Designing a nanobody against a Streptomyces acyl carrier protein

The starting design is a 121-residue nanobody that sits against a largely acidic, helical face of an acyl carrier protein from an unclassified Streptomyces. All structures and binding outcomes here are computed, and none has been measured.

Target sequence: MDTIDPTDSLAVVAAAIAGEVEIATAELDLDCPIRSIPGLESVKLLRAIAEIERVRSVAIPDDFLFEAETARELAGLIEGLPKESS

Starting nanobody: QVQLQESGGGLVQAGGSLRLSCAASGRIFRIINMGWYRQAPGKERELVATILRSGRTVYADSVRGRFTIARDNAKNTVYLQMNSLNPEDTAVYYCNAYIADESGYSGRAYWGQGTQVTVSS

Co-folded model of the target and the binder:
């Protein structure tokens, strides 16, 4: 049931943020400003970003965090990033 | 299901300009963003420019000030105006759209076939 497709950027972003603020993913408002999400202070946001980077195998540019106001927008920007090889 | 049709590529001399266009058609529920990526031989694909549903834009540093992205939401079409081209802009340019499904919690990327842009010195 709650399996997240690691290639689906919207699902991954939503789950990472919802996890940090301890709500169900379906309860997260993907269209409110990320900075307005209750409980999502700077440390939790950075942890969510790190989790997204790990699951998607990408490096998220700082510009994306300035330009994306909402989780939905952030997912759209992340979707096009190339995977990092190691 | 969704098709992206690019046009406008070609050969141009350094300092010149080109305008790319890309139209999305098919079953389109909700476009999150549309934009352009490019890939030169032997290099990884990189973002050139994308425009969000809100109208906000993101540009690669290498094209900021020279390229402008714009959209026509009524036609599901995005345009890339490329000015002051230099040989390092030579690449295949791919249109991209990220489209959410009806649930709103899943999305899918769509890509065009690519259009070649060649900038001669």
């Amino acid at each position: 049931m709650d399996t997240i497709d690691p290639t689906d950027s919207l699902a991954v972003v939503a789950a990472a943020i919802a996890g940090e603020v301890e709500i169900a993913t379906a309860e997260l408002d993907l269209d409110c400003p990320i900075r307005s999400i209750p409980g999502l202070e700077s440390v939790k946001l950075l942890r969510a970003i790190a989790e997204i980077e790990r699951v998607r195998s990408v490096a998220i540019p700082d510009d994306f965090l300035f330009e994306a106001e909402t989780a939905r927008e952030l997912a759209g920007l992340i979707e096009g990033l190339p995977k990092e090889s190691s | 299901q969704v098709q992206l049709q690019e046009s406008g590529g070609g050969l141009v001399q350094a300092g010149g300009s080109l305008r790319l266009s890309c139209a999305a058609s098919g079953r389109i529920f909700r476009i999150i963003n549309m934009g352009w990526y490019r890939q030169a031989p032997g290099k990884e694909r990189e973002l050139v420019a994308t425009i969000l549903r809100s109208g906000r834009t993101v540009y690669a540093d290498s094209v900021r000030g020279r390229f402008t992205i714009a959209r026509d939401n009524a036609k599901n079409t995005v345009y890339l105006q490329m000015n002051s081209l230099n040989p390092e802009d030579t690449a295949v340019y791919y249109c991209n759209a990220y489209i959410a499904d009806e649930s709103g919690y899943s999305g899918r990327a769509y890509w065009g076939q690519g259009t070649q842009v060649t900038v001669s010195s």

Residues are numbered sequentially along each chain, without an antibody numbering scheme. The nanobody's CDR1 lies against target Arg72 and Gly76 and forms a salt bridge to Asp31. CDR2 covers target Phe64, Glu67, Glu69, Glu73 and Leu77. CDR3 reaches from target Asp8 and Leu10 to the helix carrying Ala75 and Glu79, while the framework rests on Phe64 and Gly80. Every mutation is in the nanobody, and each mutant is built on and compared with the incumbent, the best design so far.

1. What does Leu52Tyr + Gly104Ser + Ser106Thr do? Prediction: the mutant scores far below the starting design, which stays the incumbent. Leu52 in CDR2 packs against target Glu73 and Leu77. In CDR3, the backbone of Gly104 hydrogen-bonds to target Arg72, and Ser106 to Asp8. Each replacement is larger, so crowding is plausible, but the model finds no dependable pose and no single mutation can be blamed.

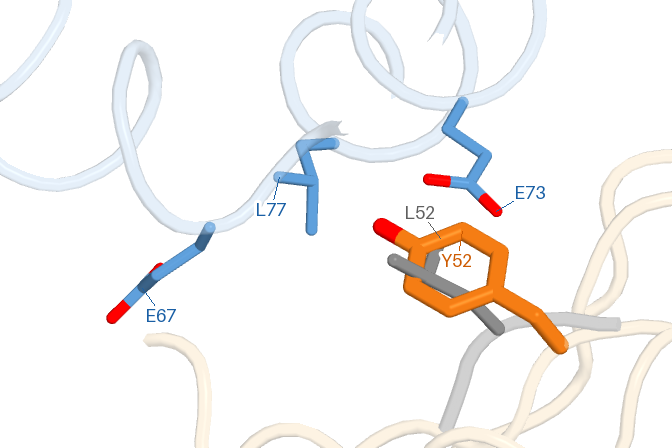
Leu52Tyr near target Glu67, Glu73 and Leu77, with the old side chain gray, the new one orange and target residues blue. Throughout, dashed lines are the polar contacts of just the one model drawn; some don't hold up in repeat predictions, and the text doesn't count them.

2. How does Ser106Pro fare alone? Prediction: it strengthens binding in the model and is carried forward. Proline gives up serine's hydrogen bond to target Asp8 and only grazes Asp8 and Leu10. Nanobody Ile32 gains packing on target Glu73, and Leu52 and Arg56 on Glu67, while Arg30 loses its contacts with Asp31 and Arg72. Proline restricts the backbone, so a better-seated CDR3 may account for the gain.

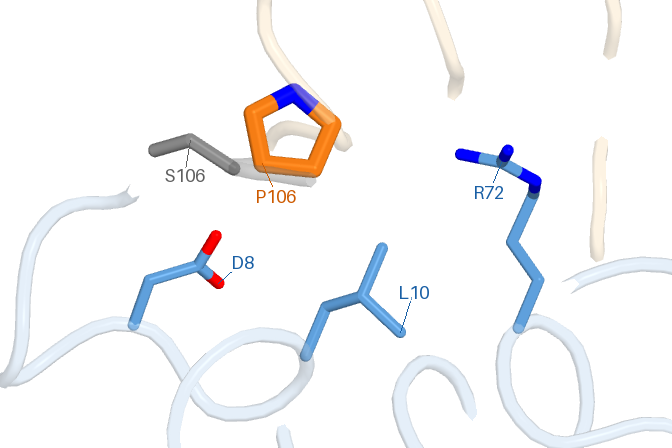
Ser106Pro with target Asp8, Leu10 and Arg72.

3. What follows from Tyr98Arg in CDR3? Prediction: a far weaker binder is expected, and the incumbent stays. The tyrosine lies against target Gly76 and Glu79, where glycine's lack of a side chain leaves room for a flat ring. Arginine could in principle pair with the glutamate, yet no reliable pose emerges. Ring packing seems to matter more here than complementary charge.

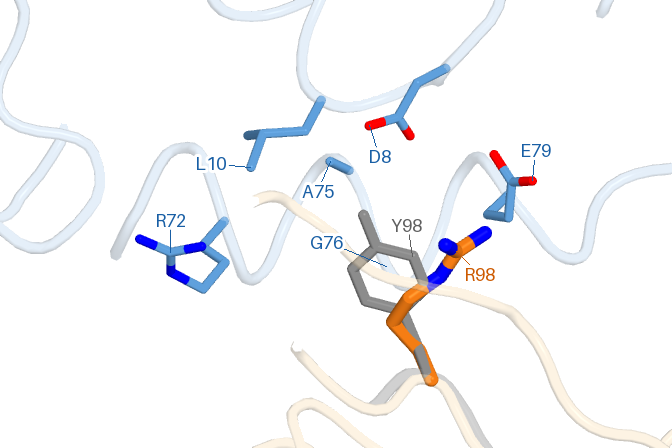
Tyr98Arg laid onto the incumbent's pose, with target Asp8, Leu10, Arg72, Ala75, Gly76 and Glu79.

4. What happens with Ser54Arg in CDR2? Prediction: the mutant underperforms in silico and is dropped. Serine only brushes target Glu69 and Glu73, whereas arginine forms a salt bridge with Glu69. The contacts do not explain the loss, though the cost of ordering and desolvating a long charged side chain may outweigh the new bond.

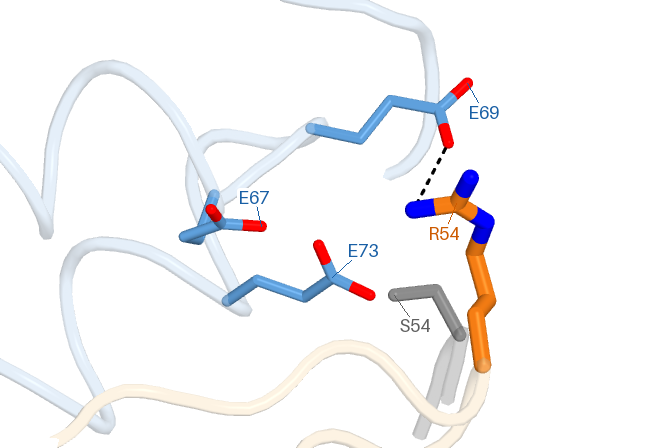
Ser54Arg with target Glu67, Glu69 and Glu73.

5. Where does Ile32Ser + Val58Gln + Pro106Ile lead? Prediction: the mutant is much less likely to bind, by the model, and is not kept. Ile32 in CDR1 packs on target Arg72 and Glu73, Val58 in CDR2 packs on Phe64 and Glu67, and Pro106 lightly touches Asp8 and Leu10. The mutant has no convincing pose. Making the two greasy side chains polar may be responsible, but the proline change cannot be separated from them.

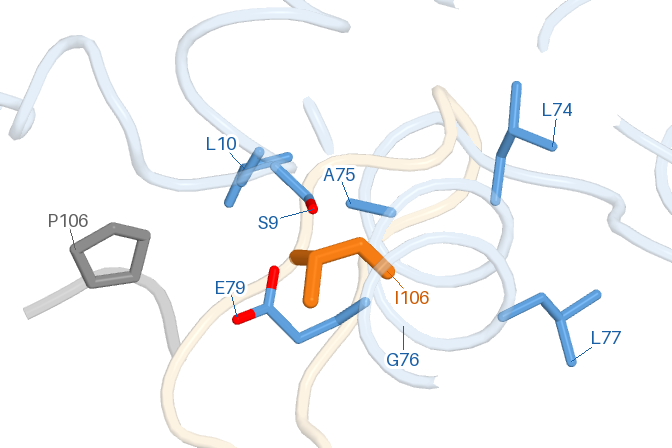
Pro106Ile laid onto the incumbent's pose, with target residues including Ser9, Leu10, Ala75 and Glu79.

6. What is the effect of Arg30Ser + Arg53Glu + Tyr105Lys? Prediction: it outperforms the incumbent in silico and takes its place. Position 30 in CDR1 has no lasting target contact before or after, and position 53 in CDR2 just skims target Glu73 either way. In CDR3, Tyr105 has no stable contact in the incumbent, while Lys105 hydrogen-bonds to target Arg72 through its backbone. Framework Tyr37 gains a hydrogen bond to the backbone of target Gly80, and framework Arg45 packs on Pro82. The benefit may come from how the whole nanobody settles, and cannot be assigned to one mutation.

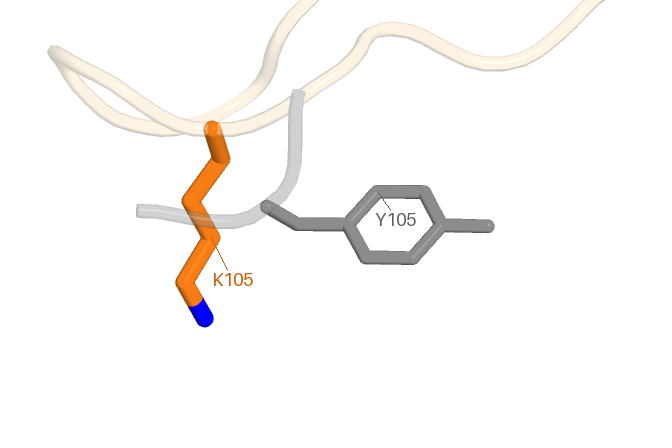
Tyr105Lys, with no target residue near enough to be drawn.

7. How does the model judge Tyr98Leu? Prediction: it scores far below the incumbent and is discarded. Tyrosine's packing on target Gly76 and Glu79 gives way to a complex the model cannot place with confidence. Leucine is hydrophobic but has neither a flat ring nor a hydroxyl. Together with the arginine result, this suggests that the site needs tyrosine's particular shape or chemistry.

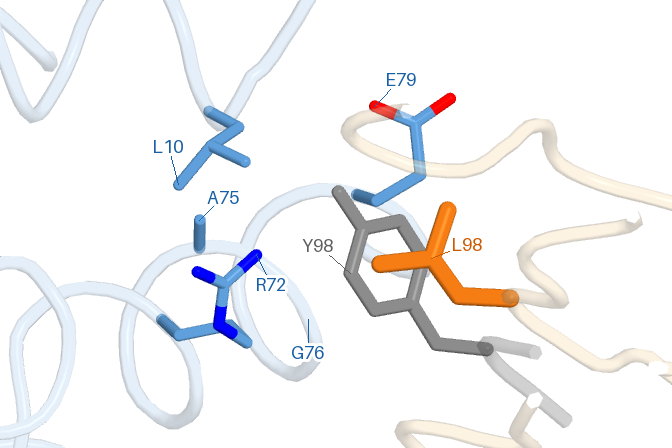
Tyr98Leu with target Leu10, Arg72, Ala75, Gly76 and Glu79.

8. What comes of Thr57Ala + Val58Tyr + Pro106Ser? Prediction: binding weakens greatly in the model, so the incumbent stands. Position 57 in CDR2 remains in faint contact with target Glu67. Val58 packs on target Phe64 and Glu67, but the larger tyrosine meets Asp63 and Phe64 instead. Ser106 trades proline's packing on target Leu10 for a hydrogen bond to Asp8. Nanobody Tyr98 gains hydrogen bonds, while Ile32 loses target Glu73 and Asn33 moves from Leu77 to Gly76. The ring at 58 may disturb the fit, although it is not tested alone.

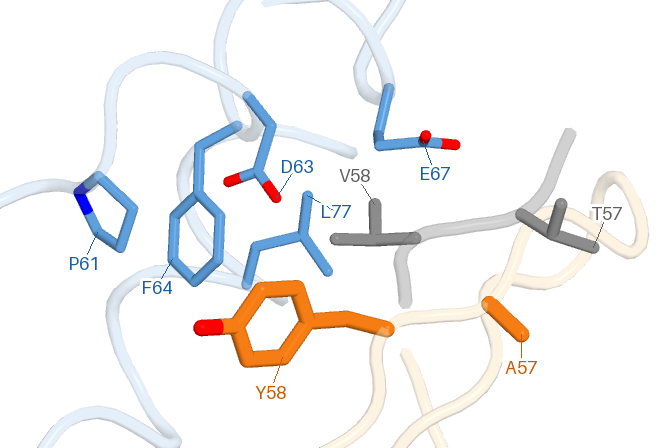
Val58Tyr and Thr57Ala with target Pro61, Asp63, Phe64, Glu67 and Leu77.

9. What about Glu53Tyr + Arg56Gln + Pro106Leu? Prediction: this is expected to be a much weaker binder and is set aside. Arg56 in CDR2 hydrogen-bonds to the backbone of target Glu67 and packs along Glu67 and Glu69, whereas the shorter, neutral glutamine hardly reaches Glu67. Tyr53, like the glutamate, only grazes target Glu73, and Leu106 touches Leu10 more loosely than proline does. The pose shifts, and nanobody Ile32 loses target Glu73. Removing arginine from an acidic patch is a plausible cause among the three.

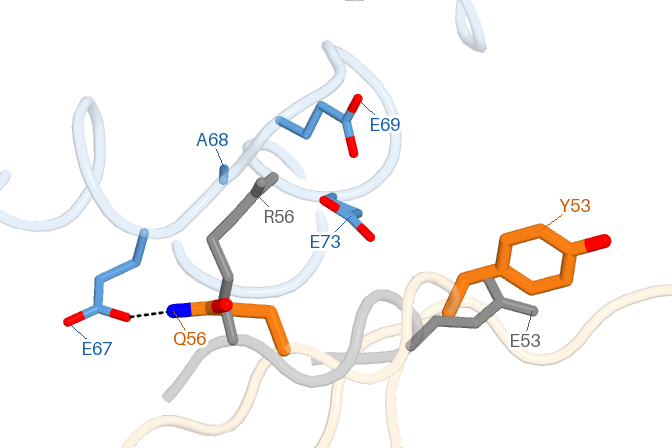
Arg56Gln and Glu53Tyr with target Glu67, Ala68, Glu69 and Glu73.

10. How does Ser54Asp + Thr57Gly + Asn96Gly compare? Prediction: it underperforms badly in silico, leaving the incumbent in place. By now Ser54 hydrogen-bonds to target Glu73 through both side chain and backbone, while Thr57 brushes Glu67 and Asn96 in CDR3 brushes Gly80. The mutant adopts another pose, in which none of these positions holds a contact. Aspartate may be repelled by Glu73, and the glycines may loosen the loops.

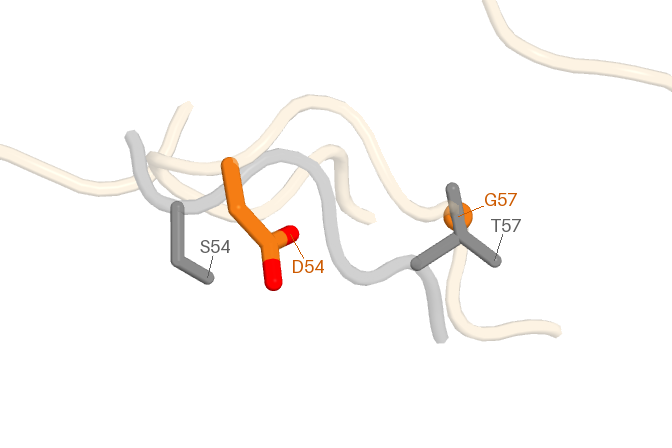
Ser54Asp and Thr57Gly, with the old binder laid onto the new pose and no target residue close enough to draw.

11. What does Leu52Phe + Ser54Arg + Tyr98Trp bring? Prediction: the mutant is far less likely to bind, by the model, and is rejected. In the incumbent these positions hold target Glu67, Glu73, Leu77, Gly76 and Glu79. The mutant docks elsewhere, with Phe52 on target Leu46 and Arg47, Trp98 on Arg47, and Arg54 forming salt bridges with target Glu53 and Glu84. The bulkier side chains may no longer fit the original site, and the new contacts do not compensate.

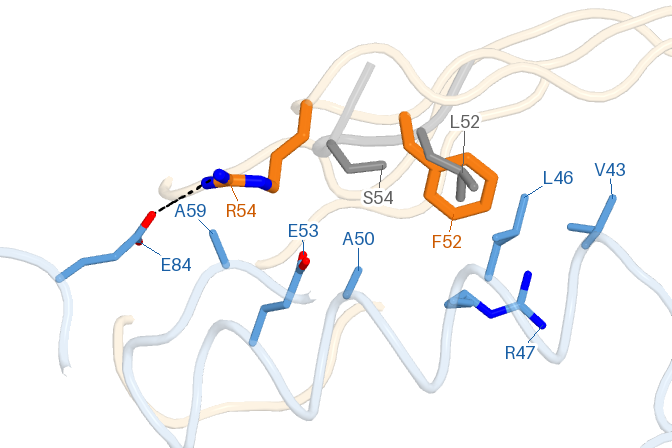
Leu52Phe and Ser54Arg, with the old binder laid onto the new pose, beside target residues including Leu46, Arg47, Glu53 and Glu84.

12. What results from Ile32Trp + Leu52Lys + Asn96Gln? Prediction: binding is modelled as much weaker, and the incumbent remains. Ile32 and Leu52 both pack on target Glu73, with Ile32 also on Arg72 and Leu52 on Glu67 and Leu77. Asn96 is only marginally in touch with target Gly80. No trustworthy pose is found for the mutant. Tryptophan may be too large, or lysine's charge may sit poorly against target Leu77.

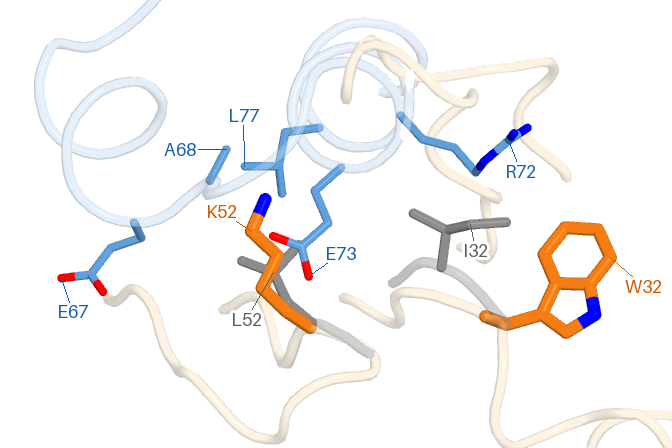
Ile32Trp and Leu52Lys laid onto the incumbent's pose, with target Glu67, Ala68, Arg72, Glu73 and Leu77.

13. What does Asn33Met do in CDR1? Prediction: it scores well below the incumbent, a large loss, and is not adopted. Asparagine packs on target Leu77, which might seem a natural partner for methionine, but the mutant yields no credible pose. The space against this helix may be too tight for a longer side chain, or the polar amide may be needed.

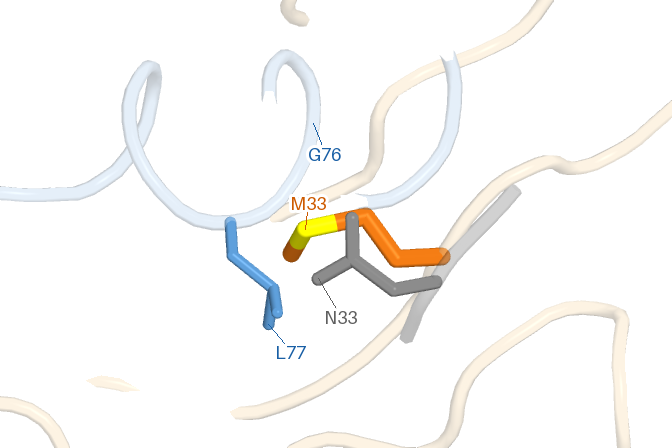
Asn33Met with target Gly76 and Leu77.

14. How does Ser30Arg + Ala100Leu + Pro106Ser perform? Prediction: it is expected to be a stronger binder and becomes the incumbent. Unlike Ser30, the restored Arg30 reaches the target, forming a salt bridge with Asp31 despite lying near the like-charged Arg72. In CDR3, Leu100 packs on target Arg72, whose long aliphatic stem suits a hydrophobic partner; alanine has no steady contact. Ser106 exchanges packing on target Leu10 for the Asp8 hydrogen bond. Nanobody Asn33 moves from target Leu77 to Gly76, and Glu53 packs on Glu73 while nearing the like-charged Asp31. Pro106Ser also appears in mutant 8, so its value may depend on its companions, and the credit here belongs to the set.

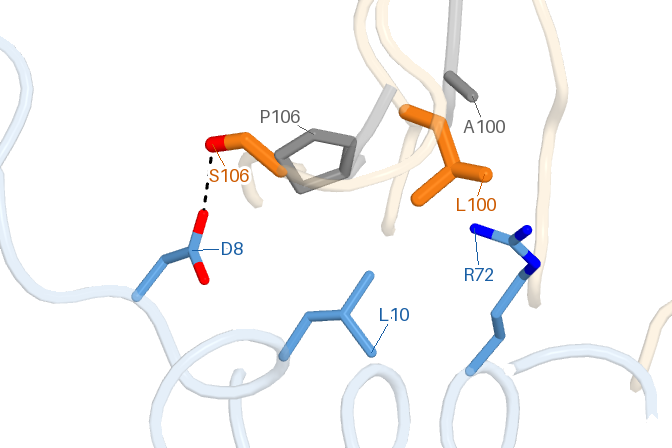
Pro106Ser and Ala100Leu with target Asp8, Leu10 and Arg72.

15. What happens with Ile32His + Glu53Asn + Ser54Lys? Prediction: the mutant falls far behind in silico and is dropped. Ile32 packs on target Arg72 and Glu73, Glu53 rests on Glu73, and Ser54 hydrogen-bonds to it. Asparagine removes a like-charge pairing and lysine offers an opposite charge, yet the model settles on no clear pose. Close fit around Glu73 may count for more than charge.

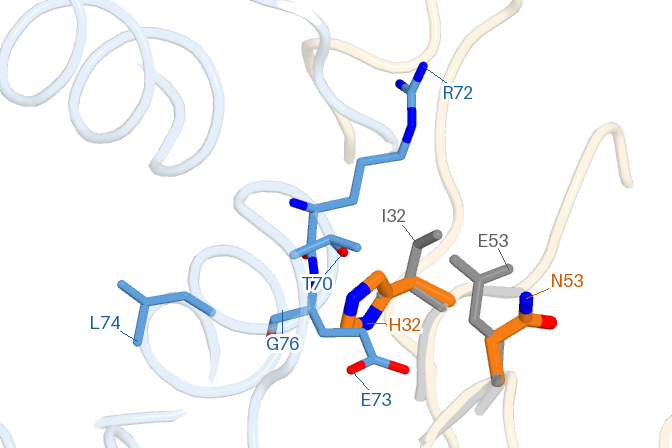
Ile32His and Glu53Asn laid onto the incumbent's pose, with target residues including Arg72, Glu73 and Gly76.

16. What is the outcome of Asn33Phe? Prediction: it sharply weakens binding in the model, and the incumbent is retained. Asn33 now packs on target Gly76, and with phenylalanine there is no dependable pose. As with methionine, a larger nonpolar side chain probably crowds the helix or loses a useful polar group.

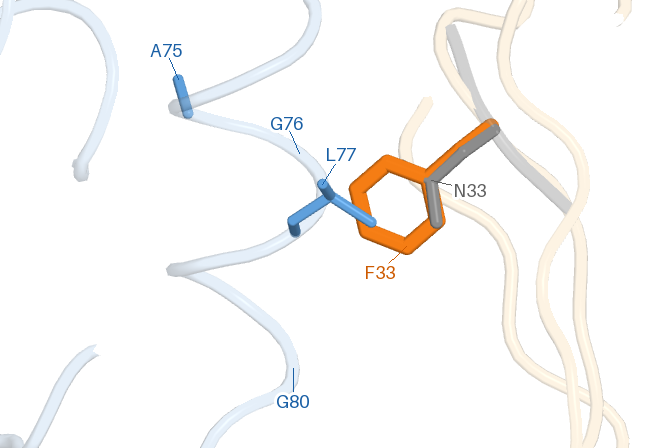
Asn33Phe laid onto the incumbent's pose, with target Ala75, Gly76, Leu77 and Gly80.

The best design overall is mutant 14, which scores far above the start in the model and has a confidently predicted interface. With positions 30 and 106 back to their original residues, it differs from the start by Arg53Glu + Ala100Leu + Tyr105Lys.

Final nanobody: QVQLQESGGGLVQAGGSLRLSCAASGRIFRIINMGWYRQAPGKERELVATILESGRTVYADSVRGRFTIARDNAKNTVYLQMNSLNPEDTAVYYCNAYILDESGKSGRAYWGQGTQVTVSS

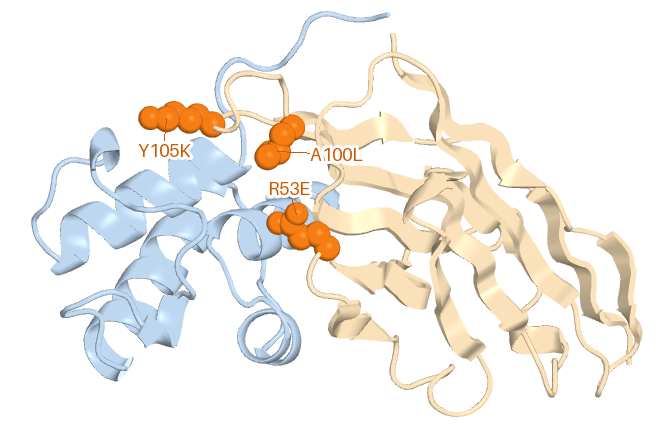
The final complex, with the target pale blue, the nanobody pale orange and side chains that differ from the start as orange spheres.

The predictions favor a close fit along the target helix from Arg72 to Gly80. The clearest evidence, from single mutations, supports tyrosine at nanobody position 98, lying over target Ala75, Gly76 and Glu79, and a small polar asparagine at 33. Serine is preferred to arginine at 54, where it hydrogen-bonds to target Glu73.

On evidence from combined mutations, the model also favors aliphatic side chains at nanobody positions 32, 52, 58 and 100, covering target Phe64, Leu77 and the stems of Glu67, Arg72 and Glu73. Arginines at 30 and 56 pair with target Asp31 and Glu69. Position 106 can take proline, or serine bonded to target Asp8, depending on context. The Glu53 and Lys105 side chains come with an improved design, but their own contributions are unclear.

The predictions argue against larger or aromatic residues at 32, 33, 52 and 58, against arginine or leucine at 98, and against adding positive charge merely because the target is acidic.